Biochemist: How does a binder grip a surface where polar amides and exposed backbone are mixed with small hydrophobic side chains? That is the problem at this site on XlyA, an N-acetylmuramoyl-L-alanine amidase from Bacillaceae.

The target sequence is: MNLIETSDLTKYDASNEEVYHIVKKGDSVSGLAKAYGSTQVQIQQWNGLVDLSLIKVNQRLRVNEF

The starting nanobody is: QVQLQESGGGLVQAGGSLRLSCAASGSTFSIFIMGWYRQAPGKEREQVAGIFNNGKTFYADSVKGRFTISRDNDTVYLQMNSLKPEDTAVYYCAAAALLPGDSDRSETYWGQGTQVTVSS

The two are predicted to dock like this:
Amino acid sequence: MNLIETSDLTKYDASNEEVYHIVKKGDSVSGLAKAYGSTQVQIQQWNGLVDLSLIKVNQRLRVNEF
Amino acid sequence: QVQLQESGGGLVQAGGSLRLSCAASGSTFSIFIMGWYRQAPGKEREQVAGIFNNGKTFYADSVKGRFTISRDNDTVYLQMNSLKPEDTAVYYCAAAALLPGDSDRSETYWGQGTQVTVSS
């Protein structure tokens, strides 16, 4: 009898959790939106950003819907 | 097209207050957030505060408890209390509006800026 590890792995998919991204050199909001399945406007709304181009290295951005 | 006009900057002593105003005109229906940025000499422009159409607000940590953003129709205000010399900067009004026919992308419009100088 094998362990139930496969079912346990699928149960740890936490797609409903808030995901934060720490901005790195070269990041853009458009790239983050694509990577996380969000829109630029959604990221603006979650983070209160007026100008998408004025994100800074080490800034913490919410990048998914919670 | 959105046009933004700032007013209210000036010289004030540390501990004092100023109120900035920003009037939006033009195609303002697509604006979903307005806010204030500031840029001090030799520093990067940084967002200070923002306000959504529904009245939800955001603040930079450096101004929380001292600055209040508010809105009355198409005019946004920044009440700045307990001012410090480090608040000295050019303050810019900005607005993000949805692109025509697009709920996913936006364009940002800027005012020309107003100088705030806080003397010690």

Structural biologist: The site runs from a helix bearing Val41, Gln44 and Gln45 into a loop containing Gly48, Val50 and Asp51. Numbering is sequential along each chain, with no antibody scheme. All structures and binding changes here are computed predictions, not observations.

Biochemist: With the starting nanobody as our template, what does F32Q/G35A in CDR1 do?

Structural biologist: Computed binding goes down sharply. The binder's Phe32 lies against target Val41, Gln44 and Gln45, while its Gly35 only grazes Val50. The variant cannot be placed reliably. Losing the ring or crowding position 35 could be responsible, but the replacements cannot be separated.

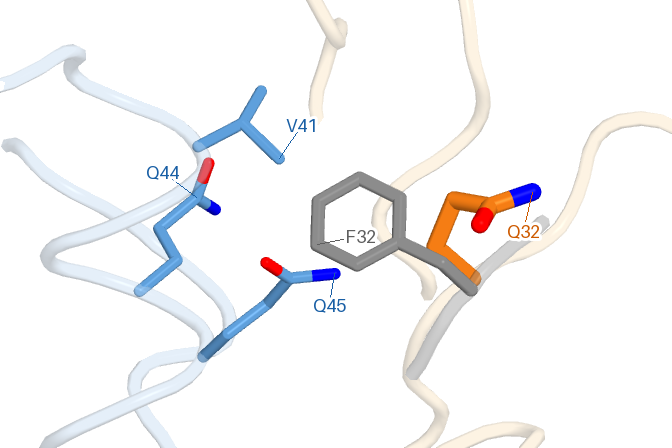
F32Q is overlaid on the template's pose near target Val41, Gln44 and Gln45, with the old side chain gray, the new one orange and target residues blue. Throughout, dashed lines are the polar contacts of just the one model drawn; some don't hold up in repeat predictions, and the text doesn't count them.

Biochemist: What about F58W in CDR2?

Structural biologist: It ranks lower than the template. Phe58 rests on target Trp46, Asn47 and Gly48, whereas tryptophan merely brushes Asn47. The larger ring apparently fits this patch less well.

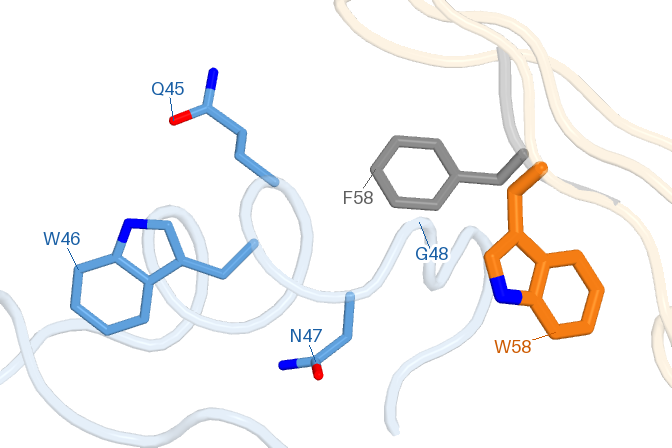
F58W is shown with target Gln45, Trp46, Asn47 and Gly48.

Biochemist: And F32Y?

Structural biologist: That replacement is expected to reduce affinity. Tyrosine adds only a hydroxyl to the ring that meets the target helix, yet no dependable pose emerges. The hydroxyl may be awkward to accommodate there.

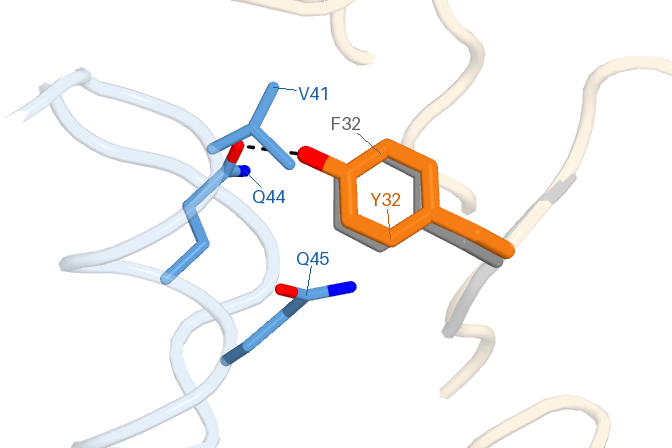
F32Y appears beside target Val41, Gln44 and Gln45.

Biochemist: How does S106G in CDR3 fare?

Structural biologist: It is predicted to be strongly deleterious. Ser106 hydrogen-bonds to target Gln44, and the variant's placement is uncertain. Glycine removes the hydroxyl and allows more backbone motion, either of which could unsettle the loop.

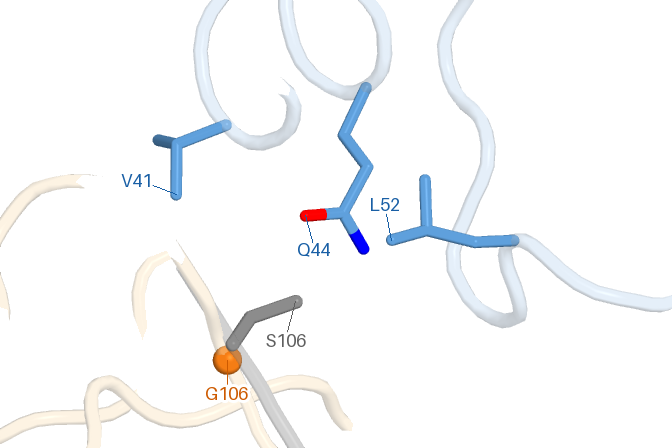
S106G is shown with target Val41, Gln44 and Leu52.

Biochemist: What happens with F58Y/T108K?

Structural biologist: The pair scores below the template. It adds a hydroxyl to the binder's Phe58 and replaces CDR3 Thr108, which touches target Val50 and Asp51 and hydrogen-bonds to the Val50 backbone. A long lysine may not reproduce that close fit, but the pose is unreliable and neither replacement is isolated.

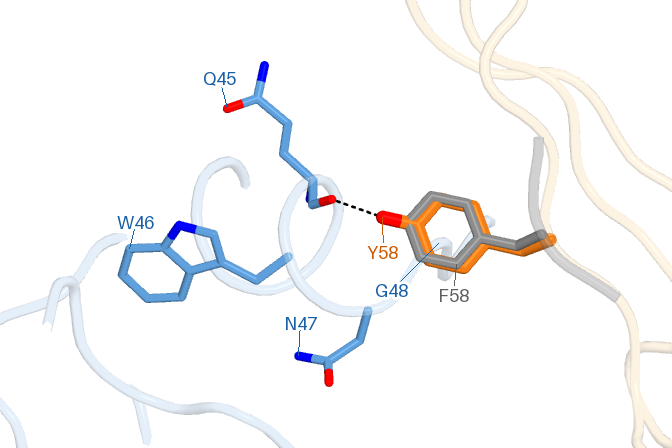
F58Y appears with target Gln45, Trp46, Asn47 and Gly48.

Biochemist: And A94D, at the base of CDR3?

Structural biologist: Computed binding goes down. Aspartate still touches target Val50, as alanine does, but the binder's Tyr37 loses its packing against Val50 and its Trp110 loses target Leu54. A charge beside this hydrophobic patch probably disturbs its neighbours.

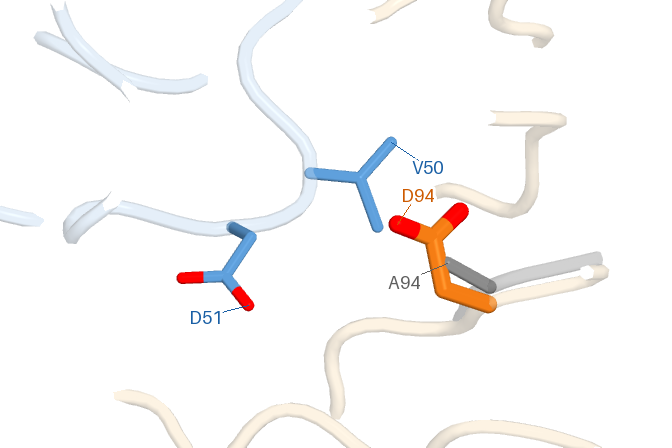
A94D is shown beside target Val50 and Asp51.

Biochemist: What does F32T/F58M give?

Structural biologist: This variant ranks lower. Thr32 trades the ring's packing for a hydrogen bond to target Gln45, and Met58 retains only Asn47 of its target patch. The binder's Ile33 gains contact with Gln44 and Gln45, but its Asp104 loses a backbone hydrogen bond to Val41. The new contacts seem a poor exchange for the old.

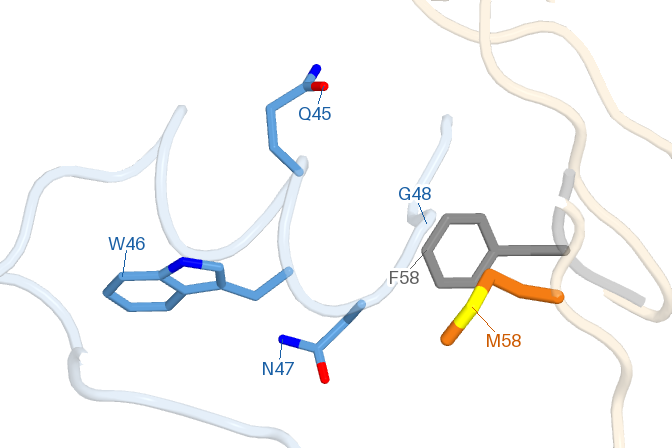
F58M is drawn with target Gln45, Trp46, Asn47 and Gly48.

Biochemist: How about M34W/D102S?

Structural biologist: It is expected to enhance affinity and becomes the template. The contacts do not explain why. CDR1 position 34 only skims target Val50 with either side chain, CDR3 position 102 makes no lasting contact before or after, and the binder's Phe58 even loses target Trp46 and Asn47.

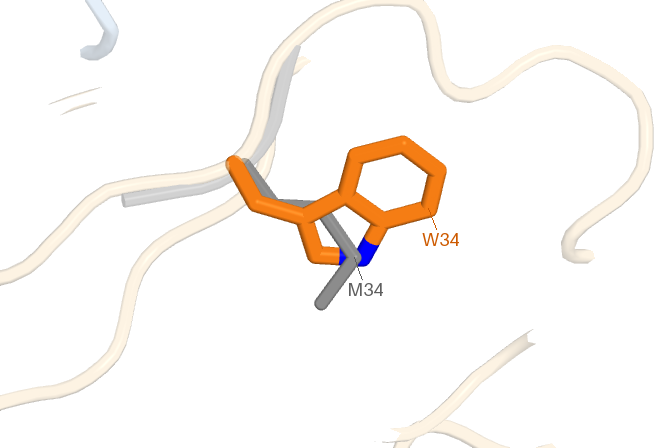
M34W is shown with no target residue close enough to draw.

Biochemist: What does I33R do in CDR1?

Structural biologist: It scores far below the new template. Ile33 sits against target Gly48 and Val50, and arginine leaves the complex without a trustworthy pose. A long, charged side chain probably suits this close, nonpolar contact badly.

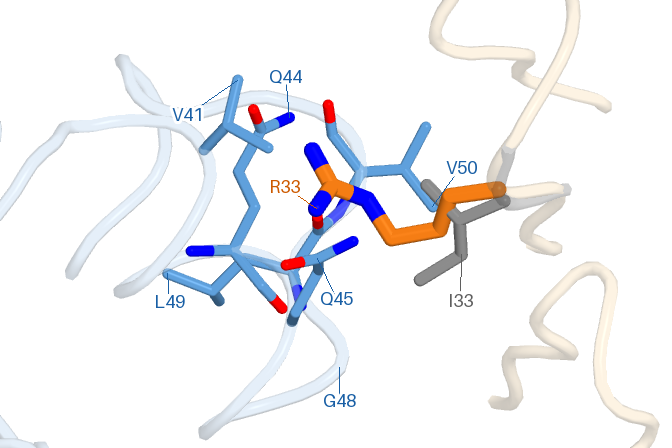
I33R is overlaid on the template's pose near target Gly48, Leu49, Val50 and the adjoining helix residues.

Biochemist: And A94L/A96M?

Structural biologist: A large drop in affinity is predicted. Both CDR3 alanines touch target Val50, so larger side chains may leave it too little room. That is an inference, since the variant has no reliable placement and both positions change together.

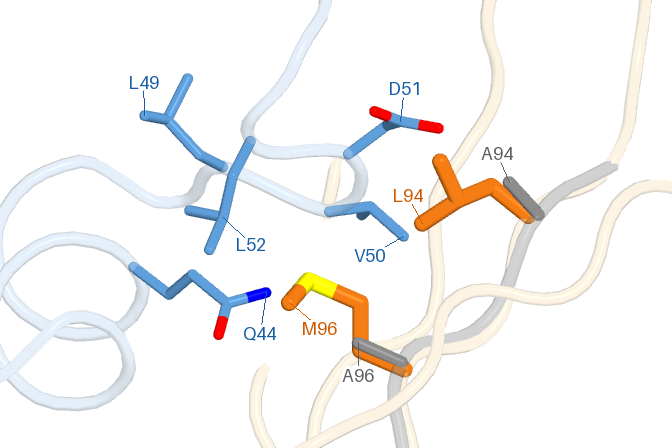
A94L/A96M is overlaid on the template's pose near target Gln44, Leu49, Val50, Asp51 and Leu52.

Biochemist: What about K56R in CDR2?

Structural biologist: Computed binding goes up, and the replacement joins the template. Lys56 has no persistent partner, whereas Arg56 forms a salt bridge with target Glu5, perhaps thanks to its longer reach and broad guanidinium group. The binder's Phe58 also regains target Trp46 and Asn47.

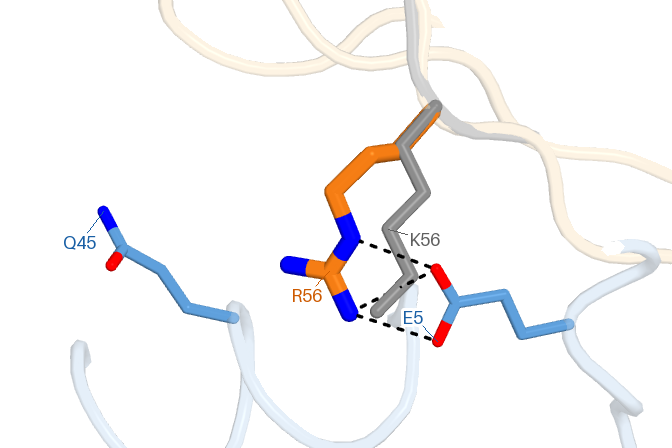
K56R is shown near target Glu5 and Gln45, with the old binder overlaid on the new pose.

Biochemist: How does R105Y in CDR3 compare?

Structural biologist: It is predicted to be neutral, so the template keeps arginine. Arg105 lightly touches target Gln40 and Val41, while tyrosine settles against Gln40. Closer contact evidently need not bring a net benefit.

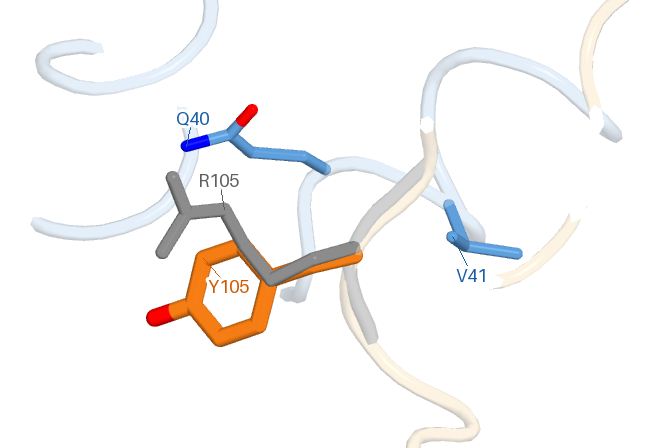
R105Y appears beside target Gln40 and Val41.

Biochemist: And I33Q?

Structural biologist: It ranks far lower. Yet glutamine keeps the contacts with target Gly48 and Val50 and adds hydrogen bonds to the backbone of Gly48 and Leu49. Those bonds may not repay the cost of stripping water from an amide. Together with I33R, this suggests a preference for a hydrophobic side chain.

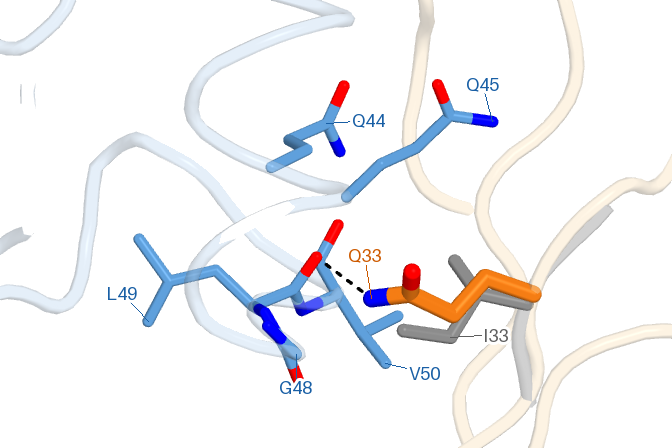
I33Q is shown with target Gln44, Gln45, Gly48, Leu49 and Val50.

Biochemist: What comes of F52L in CDR2?

Structural biologist: It is predicted to be beneficial and is carried forward. The leucine keeps target Gln45 but gives up Gly48, while the binder's Ile33 gains target Leu49. A smaller side chain may let its neighbours settle better. The contacts are mixed, though: binder Arg45 and Ala96 lose target Leu54 and Val50, respectively, and binder Arg56 approaches the like charge of target Arg62.

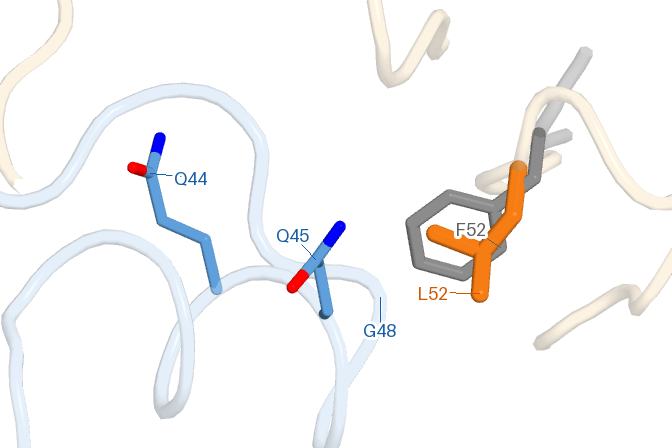
F52L is drawn with target Gln44, Gln45 and Gly48.

Biochemist: What about F32N/F58P?

Structural biologist: Computed binding falls steeply. Asn32 has no stable contact, Pro58 reaches only target Asn47, and the nanobody shifts. Some contacts form elsewhere, but its Ile33 loses target Val50, its Gln47 loses the hydrogen bond to that residue's backbone, and its Asp104 leaves target Thr39. The rings may together help hold the binder's orientation.

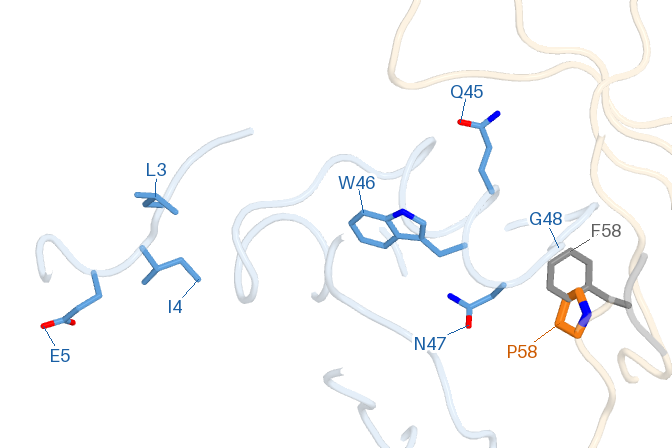
F58P appears with target residues including Trp46, Asn47 and Gly48.

Biochemist: And the reversion W34M?

Structural biologist: It scores level with the template, which retains Trp34. Either residue just grazes target Val50, although the binder's Ala94 regains contact with that valine. Tryptophan therefore seems dispensable here, which points tentatively to D102S as the source of the earlier gain.

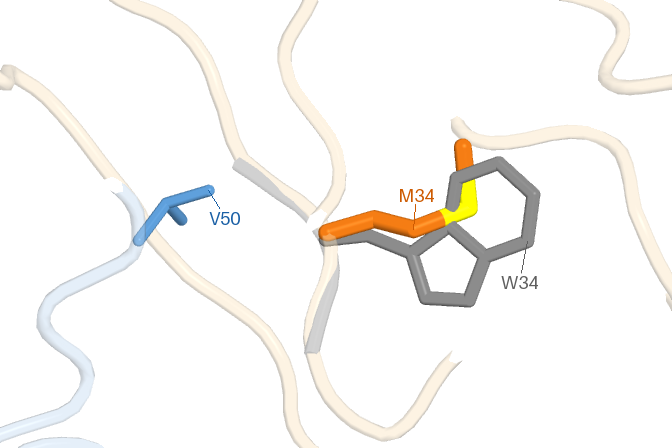
W34M is shown near target Val50.

Biochemist: What does F29S in CDR1 do?

Structural biologist: Computed binding is essentially unchanged, and the template stays. Neither phenylalanine nor serine engages the target consistently, which fits a position outside the interface.

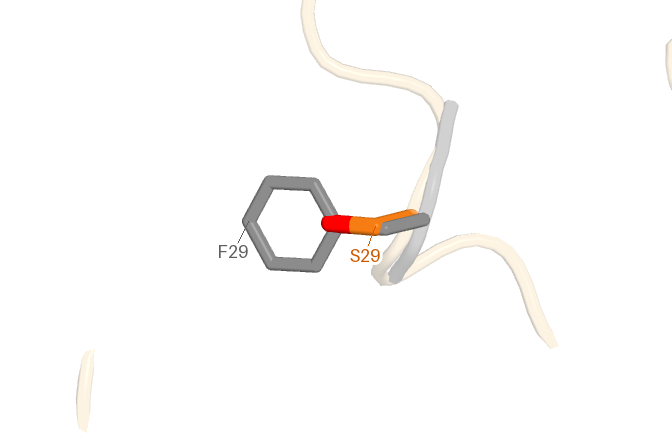
F29S is shown with no target residue near enough to draw.

Biochemist: How about W34M/R105Y?

Structural biologist: The combination ranks about the same as the template and is not adopted. Met34 remains marginal, Tyr105 leans on target Gln40, and the binder's Ala94 and Thr108 gain packing against Val50. As with each replacement alone, extra contact brings no predicted advantage.

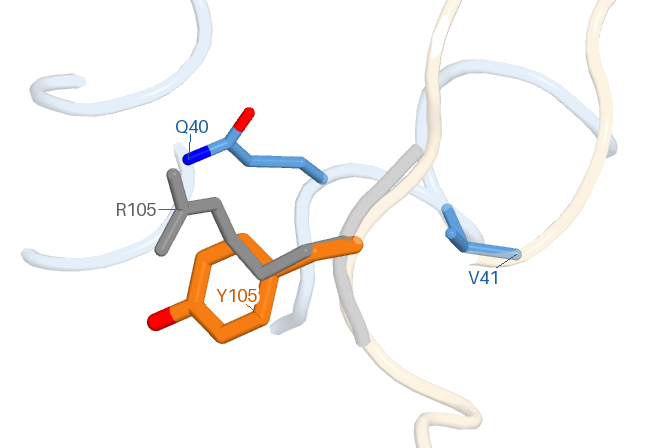
R105Y in the paired variant is drawn beside target Gln40 and Val41.

Biochemist: Which design comes out best overall?

Structural biologist: The template carrying M34W/F52L/K56R/D102S ranks far higher than the starting nanobody, and its interface is predicted with confidence.

Its sequence is: QVQLQESGGGLVQAGGSLRLSCAASGSTFSIFIWGWYRQAPGKEREQVAGILNNGRTFYADSVKGRFTISRDNDTVYLQMNSLKPEDTAVYYCAAAALLPGSSDRSETYWGQGTQVTVSS

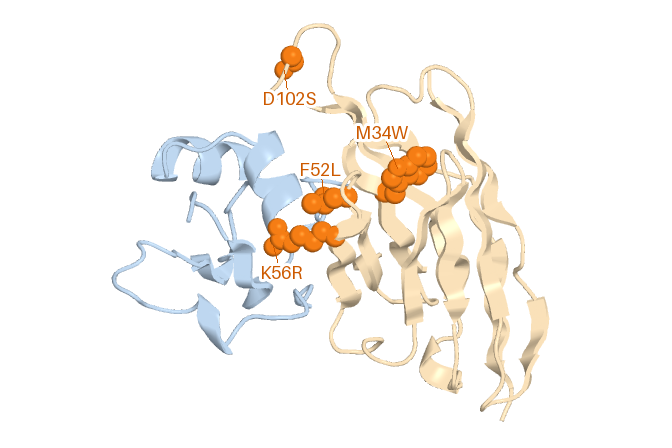
The whole final complex shows the target in pale blue and the binder in pale orange, with the M34W/F52L/K56R/D102S side chains as orange spheres.

Biochemist: So what does this target want from a binder?

Structural biologist: The predictions favor well-fitted hydrophobic side chains bordered by hydrogen bonds. On the target helix, the binder's Phe32 covers Val41, Gln44 and Gln45, with its Leu98 also on Val41. Its Phe58 covers target Trp46, Asn47 and Gly48, and leucine is preferred to phenylalanine at binder position 52. Along the target loop, the binder's Ile33, Tyr37 and Trp110 cover the stretch from Gly48 to Asp51, plus Leu54.

For polar partners, the favored design uses Gln47, Tyr37, Asp104 and Thr108 to engage the target backbone, Ser106 for target Gln44, and Trp110 for target Asp51. Of these, only Ser106 is varied alone. Arginine is preferred to lysine at binder position 56, although in the best design its notable neighbour is target Arg62, so the Glu5 salt bridge may not persist. Ser102 is worth keeping on indirect evidence.

The predictions disfavor replacing the binder's Phe32 or Phe58, even with other aromatics, putting polar or charged residues at 33, placing aspartate at 94, enlarging 94 and 96 together, or using glycine at 106. An added contact is not enough, since even new hydrogen bonds can accompany a large loss in computed binding.